# Mutating a helical minibinder against a MIP18 family-like protein

The starting design is a 67-residue minibinder that lays two helices against its target, a bacterial MIP18 family-like domain-containing protein.

Target sequence: MEKREILEILKRVYDPDYVDQSIVDMGLVSEEDITIKDQEIQIAYGLTAPMCPFSAAIGLMIQYAIEKKLGLPVTVRLKEEHRQAGVMEEVLKDPQKCQELISKLHEFGIMERCVRL

Starting design: MSEEERERKIRRAIEFAQELGQPYLELLYRMAEEAERSGDPEAIREVRRDFRSFFRSIRRFIENMLN

Computed backbone of the complex, before any changes:
Amino acid sequence: MEKREILEILKRVYDPDYVDQSIVDMGLVSEEDITIKDQEIQIAYGLTAPMCPFSAAIGLMIQYAIEKKLGLPVTVRLKEEHRQAGVMEEVLKDPQKCQELISKLHEFGIMERCVRL
Amino acid sequence: MSEEERERKIRRAIEFAQELGQPYLELLYRMAEEAERSGDPEAIREVRRDFRSFFRSIRRFIENMLN
Repeated sequence: MEKREILEILKRVYDPDYVDQSIVDMGLVSEEDITIKDQEIQIAYGLTAPMCPFSAAIGLMIQYAIEKKLGLPVTVRLKEEHRQAGVMEEVLKDPQKCQELISKLHEFGIMERCVRL
Repeated sequence: MSEEERERKIRRAIEFAQELGQPYLELLYRMAEEAERSGDPEAIREVRRDFRSFFRSIRRFIENMLN
């Protein structure tokens, strides 16, 4: 498993507001933002706006796409230059909260529209 | 879809958007208090821009869930 294989999966993940460009096409994540250690994948990603209320949703979609395709544990973090990185980290550390958010992303069709595997 | 089902979907979409946005809204309020305390006009302008961007994103996300 190589960083390029992970990047190809991420090319199938989209921001809900940008239906024609993946998060890779938009430059929100690149090969250098991917770390693979002991079969654990870590991904840093960016946002299109300085204060995006839905940054956690994008992170969860990244986790979902890679876990579904590769079956490996994935940790996501918002790049530190974004002021909301600390807030997003707290949301993503709560497993029950993440399950609730993932369930709602499916309910409203966001996951299906934005994760096009 | 019935009118009641449509209204329920709208309420659930608004609730979801509020749930996603609340932690960031709280951060914005803290940043606004700091900017006002500093008296720095650039910091105040930046916070106002951040509030506008935040609410525009909330509105757009709700619209995407309902379309």

On helix 1, binder Phe16 rests against target Leu101, Lys104, Leu105 and Phe108, while binder Tyr24 and Leu27 meet target Gln84 and Val87. Helix 2 covers the target loop bearing Met51, Pro53 and Phe54, and reaches target Asp17 and Ile110. Salt bridges flank these largely nonpolar contacts.

All structures and binding outcomes here are inferred by computation, not observed. Each trial makes a mutation in the incumbent, the best binder design so far.

## Trial 1: Lysine 9 to arginine

Binder Lys9, early in helix 1, only grazes target Phe108. With arginine in its place, the design is about as likely to bind as before, by the model. Arg9 makes the same glancing contact, so exchanging these long, positive side chains probably changes little for the target. The starting design remains the incumbent.

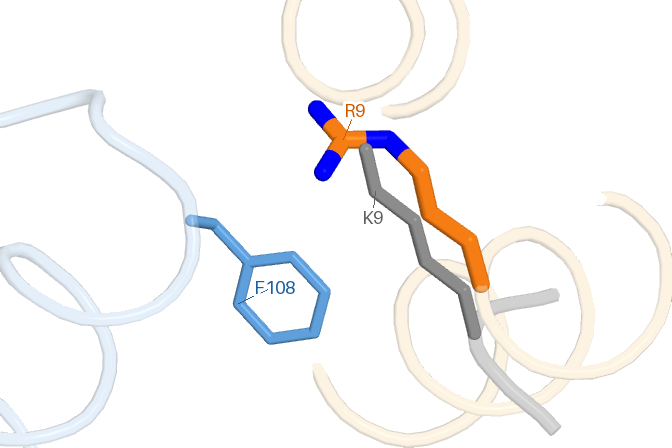
Lysine 9 to arginine beside target Phe108, with the old side chain in gray, the new one in orange and the target in blue. Dashes in these pictures mark polar contacts in a single prediction; the description keeps to bonds found in a majority of the models.

## Trial 2: Alanine 17 to glutamate

Binder Ala17, in helix 1, lies near target Phe54 without making a consistent contact. The model finds the glutamate variant less likely to bind, and alanine stays. The variant cannot be placed reliably on the target, so no contacts explain the result. One possibility is that a larger, charged group fits poorly beside the aromatic ring.

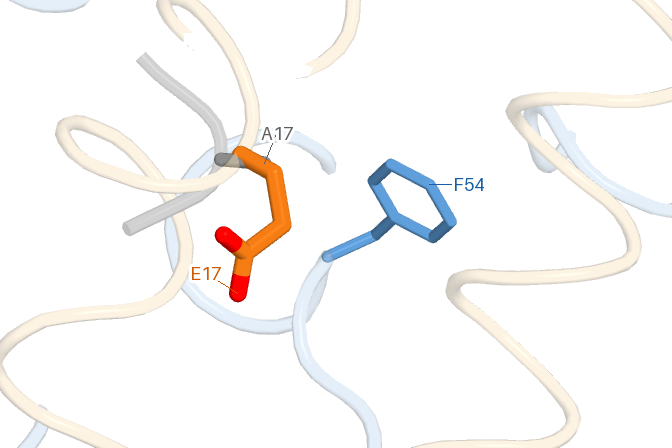
Alanine 17 to glutamate, shown with target Phe54.

## Trial 3: Glutamate 19 to aspartate

On helix 1, binder Glu19 forms a salt bridge with target Lys104 but also sits near the like charge of target Glu100. Shortening it leaves the predicted likelihood of binding about the same. Asp19 keeps the bridge and avoids the close approach between acids, which suggests that this repulsion costs little. The incumbent is unchanged.

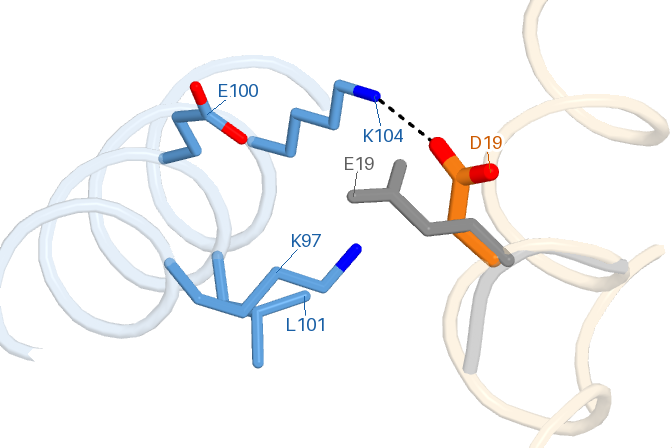
Glutamate 19 to aspartate among target Lys97, Glu100, Leu101 and Lys104.

## Trial 4: Glutamate 46 to glutamine

Binder Glu46, in helix 2, forms a salt bridge with target Arg83, and glutamine offers a similar shape without the charge. By the model, binding is about equally likely, and the mutation is set aside. Gln46 has no lasting contact with the target. The bridge may be dispensable because binder Asp50 also pairs with that arginine.

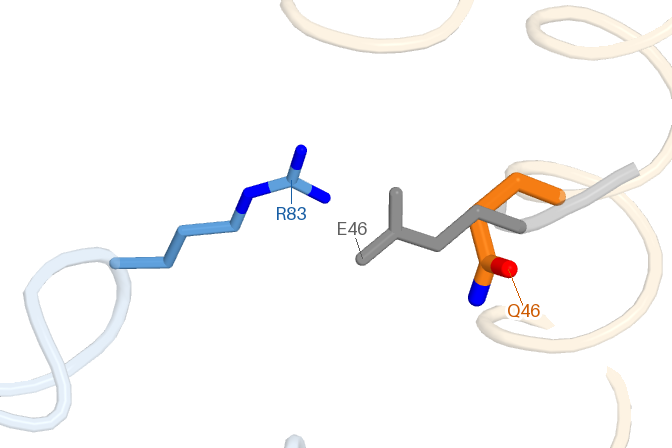
Glutamate 46 to glutamine, shown with target Arg83.

## Trial 5: Leucine 20 to alanine

Binder Leu20 projects from helix 1 onto target Phe54 and Leu101. Trimmed to alanine, it gives a design that is far more likely to bind, by the model, and this becomes the incumbent.

Ala20 only brushes target Pro53, Phe54 and Leu101, but its neighbors rearrange. Binder Phe16 now reaches target Phe54, and binder Arg12 and Glu15 replace Ala13 and Met65 against target Phe108. Binder Leu27 loses touch with target Gln84. A plausible reading is that leucine props the helix away from a better fit: a hydrophobic contact can look useful while obstructing the packing around it.

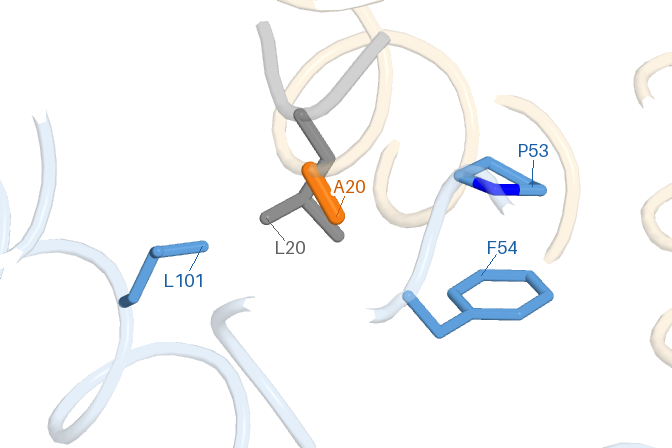
Leucine 20 to alanine beside target Pro53, Phe54 and Leu101.

## Trial 6: Methionine 65 to glutamate

At the end of helix 2, binder Met65 leans on target Ile110. The glutamate variant is computed to be about as likely to bind as the incumbent, so methionine stays. Glu65 trades that nonpolar contact for a salt bridge with target Arg113, while binder Asn64 loses its backbone hydrogen bond to the same arginine. Gains and losses may roughly cancel.

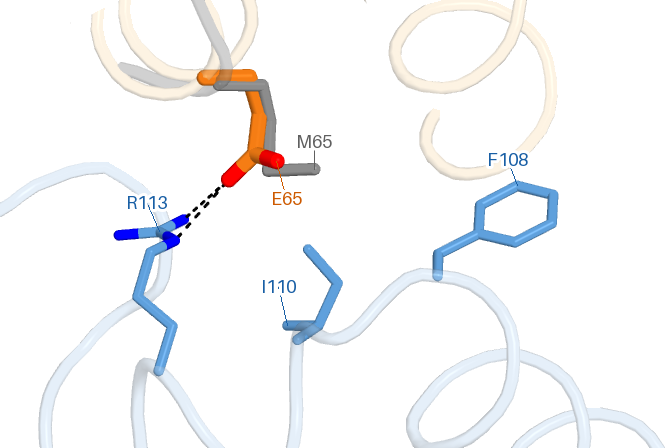
Methionine 65 to glutamate near target Phe108, Ile110 and Arg113.

## Trial 7: Arginine 48 to glutamate

Binder Arg48, in helix 2, has no regular partner on the target. Reversing its charge makes no appreciable difference to the modelled chance of binding, and the incumbent stands. Glu48 finds no partner either, presumably because the position is too far from the interface.

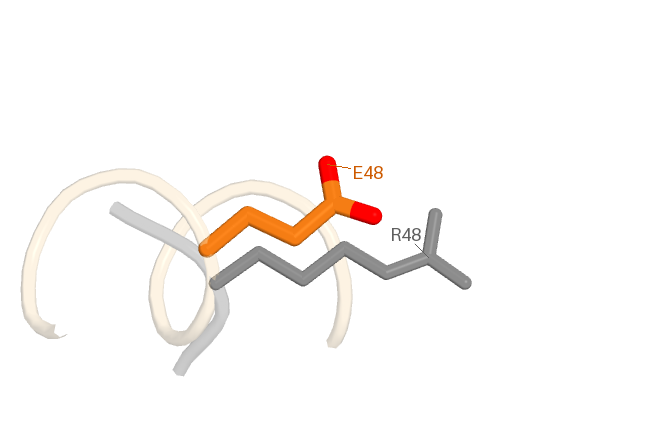
Arginine 48 to glutamate, with no target residue close enough to draw.

## Trial 8: Serine 57 to histidine

Binder Ser57, in helix 2, sits against target Pro53 and hydrogen-bonds to target Asp17. Histidine makes the design far less likely to bind, by the model, and is rejected.

His57 touches target Asp17, Cys52 and Pro53 and hydrogen-bonds to target Thr48, but the bond to Asp17 is gone. Binder Met31 and Ser53 also lose their respective contacts with target Met51 and Pro50. The ring probably crowds a loop that a small hydroxyl side chain fits closely.

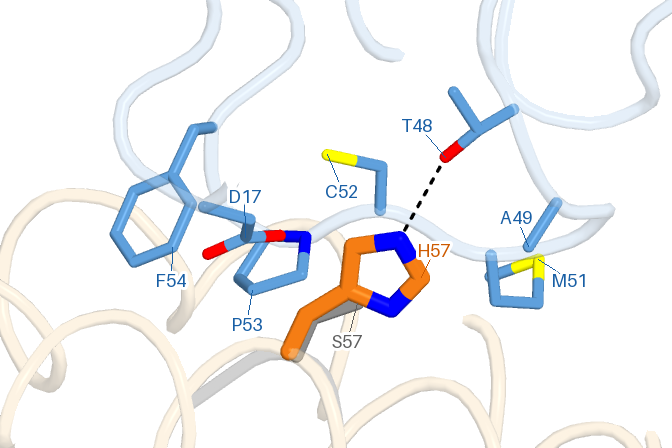
Serine 57 to histidine among target residues including Asp17, Thr48, Cys52 and Pro53.

## Trial 9: Isoleucine 58 to leucine

Binder Ile58 also rests on target Pro53, and leucine has the same volume but branches farther from the backbone. The model rates this variant less likely to bind, so isoleucine is kept. Leu58 reaches both Pro53 and Phe54 of the target, and that phenylalanine now meets binder Ala20 instead of Ala17. The altered shape may disturb how the ring sits between the binder helices.

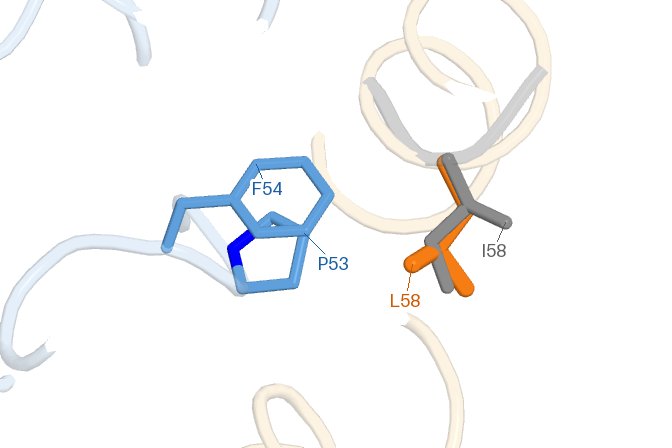
Isoleucine 58 to leucine beside target Pro53 and Phe54.

## Trial 10: Arginine 60 to tyrosine

From helix 2, binder Arg60 hydrogen-bonds to the backbone of target Asp17 and lies against target Tyr18. With tyrosine, predicted binding is about as likely as before, and the incumbent holds. Tyr60 gives up those interactions and rests on target Asp17, suggesting that this spot accepts more than one kind of large side chain.

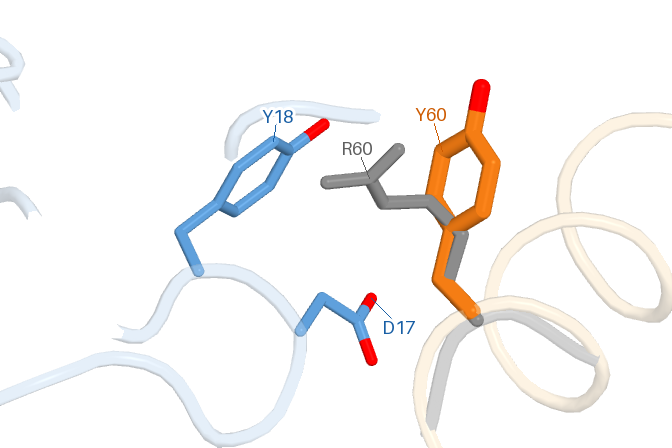
Arginine 60 to tyrosine next to target Asp17 and Tyr18.

## Trial 11: Phenylalanine 16 to tyrosine

Binder Phe16 is surrounded by target Phe54, Lys104, Leu105, Phe108 and Ile110. Adding a hydroxyl to its ring leaves the design far less likely to bind, according to the model, and phenylalanine stays. Tyr16 touches the same residues, so the contacts alone do not explain the drop. The likely cost is taking a polar group out of water and burying it without a hydrogen-bond partner.

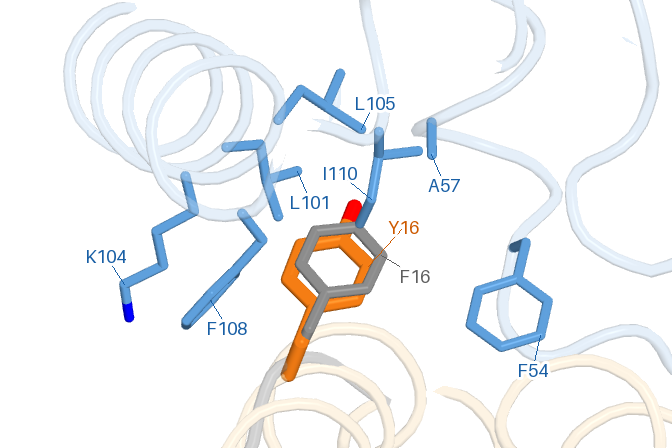
Phenylalanine 16 to tyrosine among target residues including Phe54, Lys104, Leu105, Phe108 and Ile110.

## Trial 12: Phenylalanine 61 to glutamine

Binder Phe61, in helix 2, spans target Pro16, Phe54 and Ile110. The glutamine variant is less likely to bind, by the model, and is dropped. Gln61 retains only target Phe54. Contacts along helix 1 shift too, with binder Phe16 losing target Leu105. A flexible amide seems a poor substitute for a broad ring on this nonpolar surface.

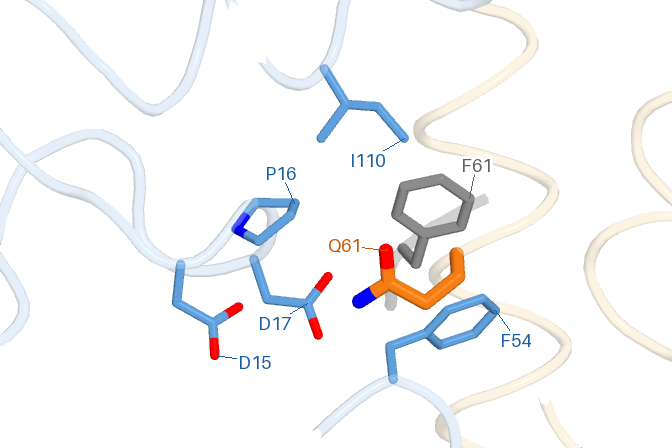
Phenylalanine 61 to glutamine near target residues including Pro16, Phe54 and Ile110.

## Trial 13: Tyrosine 24 to threonine

Binder Tyr24, in helix 1, touches target Pro53, Gln84, Val87 and Met88 and hydrogen-bonds to target Ser55. By the model, threonine makes the design more likely to bind. It joins Ala20 in the new incumbent.

Thr24 sits against target Met51 and Gln84 and hydrogen-bonds to the latter. Binder Leu27 regains target Gln84, although binder Glu19 loses its salt bridge with target Lys104. The shorter side chain may let the helix settle more comfortably while still giving its hydroxyl a partner.

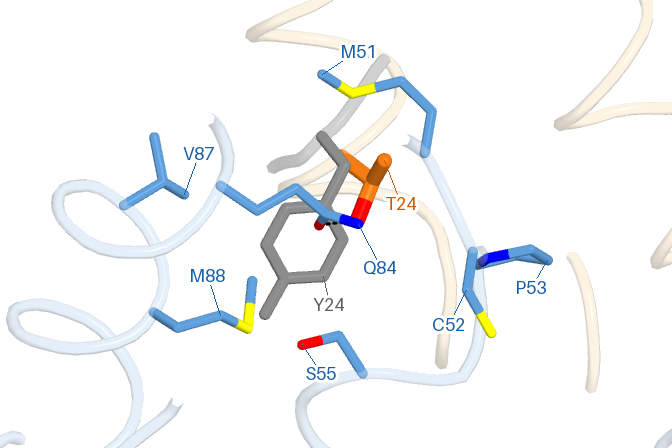
Tyrosine 24 to threonine among target residues including Met51, Pro53, Ser55 and Gln84.

## Trial 14: Leucine 27 to phenylalanine

Farther along helix 1, binder Leu27 contacts target Met51, Gln84 and Val87. The computed likelihood of binding holds steady with phenylalanine, so leucine remains. Phe27 keeps these partners and adds target Arg83. There appears to be room for a ring, but leucine may already supply the useful packing.

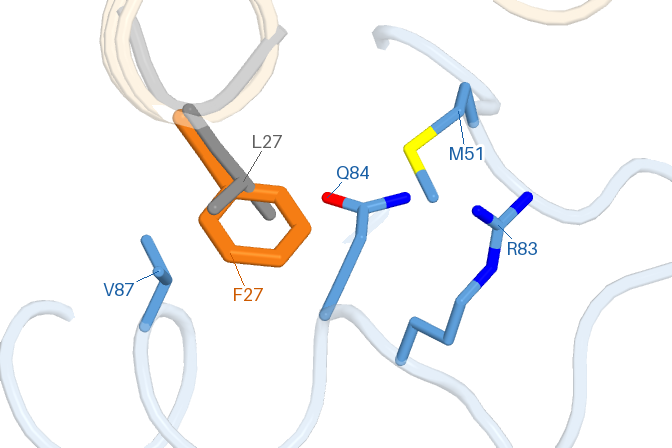
Leucine 27 to phenylalanine beside target Met51, Arg83, Gln84 and Val87.

## Trial 15: Asparagine 64 to valine

Binder Asn64, late in helix 2, touches target Val19 and hydrogen-bonds to the backbone of target Asp17, while its own backbone bonds to target Arg113. The model finds the valine variant about equally likely to bind, and it is not adopted. Val64 lies against the same residues without the hydrogen bonds, and binder Ser57 loses its bond to target Asp17. Nonpolar packing may make up the difference.

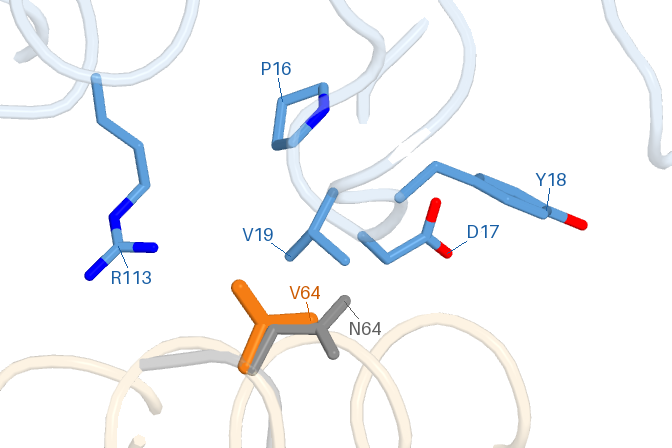
Asparagine 64 to valine near target residues including Asp17, Val19 and Arg113.

## Trial 16: Glutamate 15 to arginine

Binder Glu15, in helix 1, lies along target Phe108. After the charge reversal, the design is neither more nor less likely to bind, by the model, and the incumbent stays. Arg15 meets the same ring, probably through the hydrocarbon stem that both side chains offer.

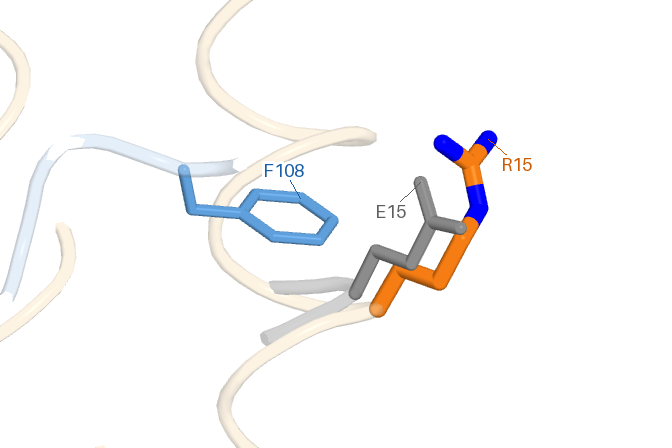
Glutamate 15 to arginine beside target Phe108.

## Trial 17: Glutamate 46 to glutamine

This mutation recurs, now alongside Ala20 and Thr24, with binder Glu46 still bridging to target Arg83. The predicted chance of binding is essentially unchanged, and glutamate is retained. Gln46 only skims the arginine, so the salt bridge appears dispensable in both backgrounds.

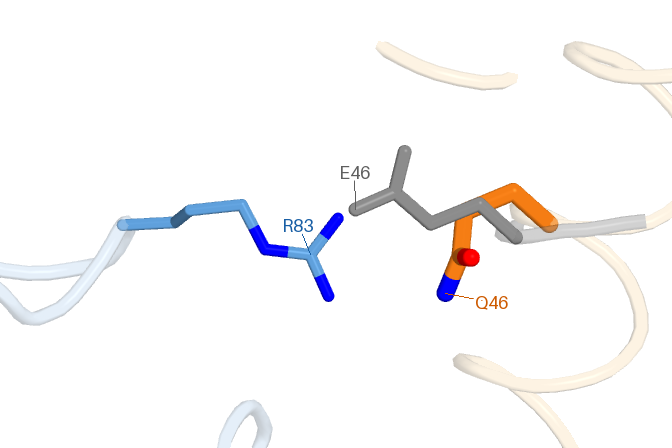
Glutamate 46 to glutamine next to target Arg83.

## Trial 18: Proline 23 to glutamate

Binder Pro23, in helix 1, rests against target Val91. Glutamate leaves the design about as likely to bind, by the model, and is not carried forward. Glu23 keeps that contact and adds a salt bridge with target Lys97, while binder Met31 loses target Met51. The new bridge may be worth little, or be offset by losses elsewhere.

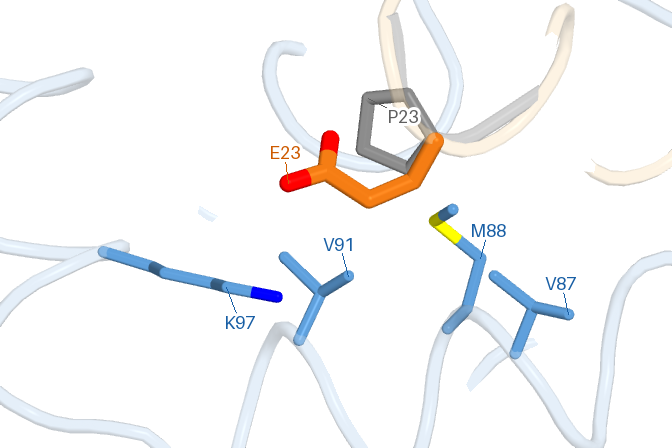
Proline 23 to glutamate near target Val87, Met88, Val91 and Lys97.

## The resulting design

The best design carries leucine 20 to alanine and tyrosine 24 to threonine. By the model, it is far more likely to bind than the starting design, and its interface is predicted with confidence.

Final sequence: MSEEERERKIRRAIEFAQEAGQPTLELLYRMAEEAERSGDPEAIREVRRDFRSFFRSIRRFIENMLN

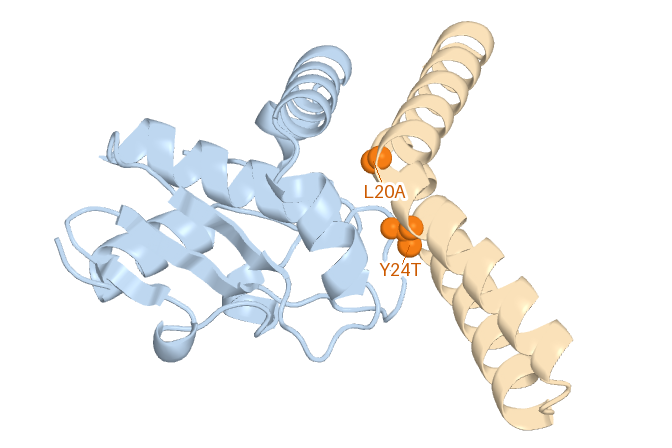
The whole final complex, with the target in pale blue, the binder in pale orange and the side chains that differ from the start as orange spheres.

## What this target wants from a binder

The predictions favor nonpolar rings at binder positions 16 and 61, both meeting target Phe54 and Ile110. Around target Pro53, they prefer serine to histidine at binder position 57 and isoleucine to leucine at 58. Binder Leu28, Met31 and Phe54 cover target Met51, though these positions are untested.

On helix 1, the predictions favor small side chains at two sites: alanine at 20, and threonine at 24 with its hydrogen bond to target Gln84. Binder position 27 accepts either leucine or phenylalanine. The substitutions tried at binder positions 9, 15, 19, 23, 46, 48, 60, 64 and 65 make little computed difference, even when they add or remove a salt bridge.

The changes to avoid, by the model, are a ring hydroxyl at binder position 16, glutamate at 17, a bulky ring at 57, shifted branching at 58 and a polar amide at 61. Overall, the predictions favor a close, uncrowded, largely nonpolar fit around target Pro53 and Phe54 over extra charge pairs at the margins.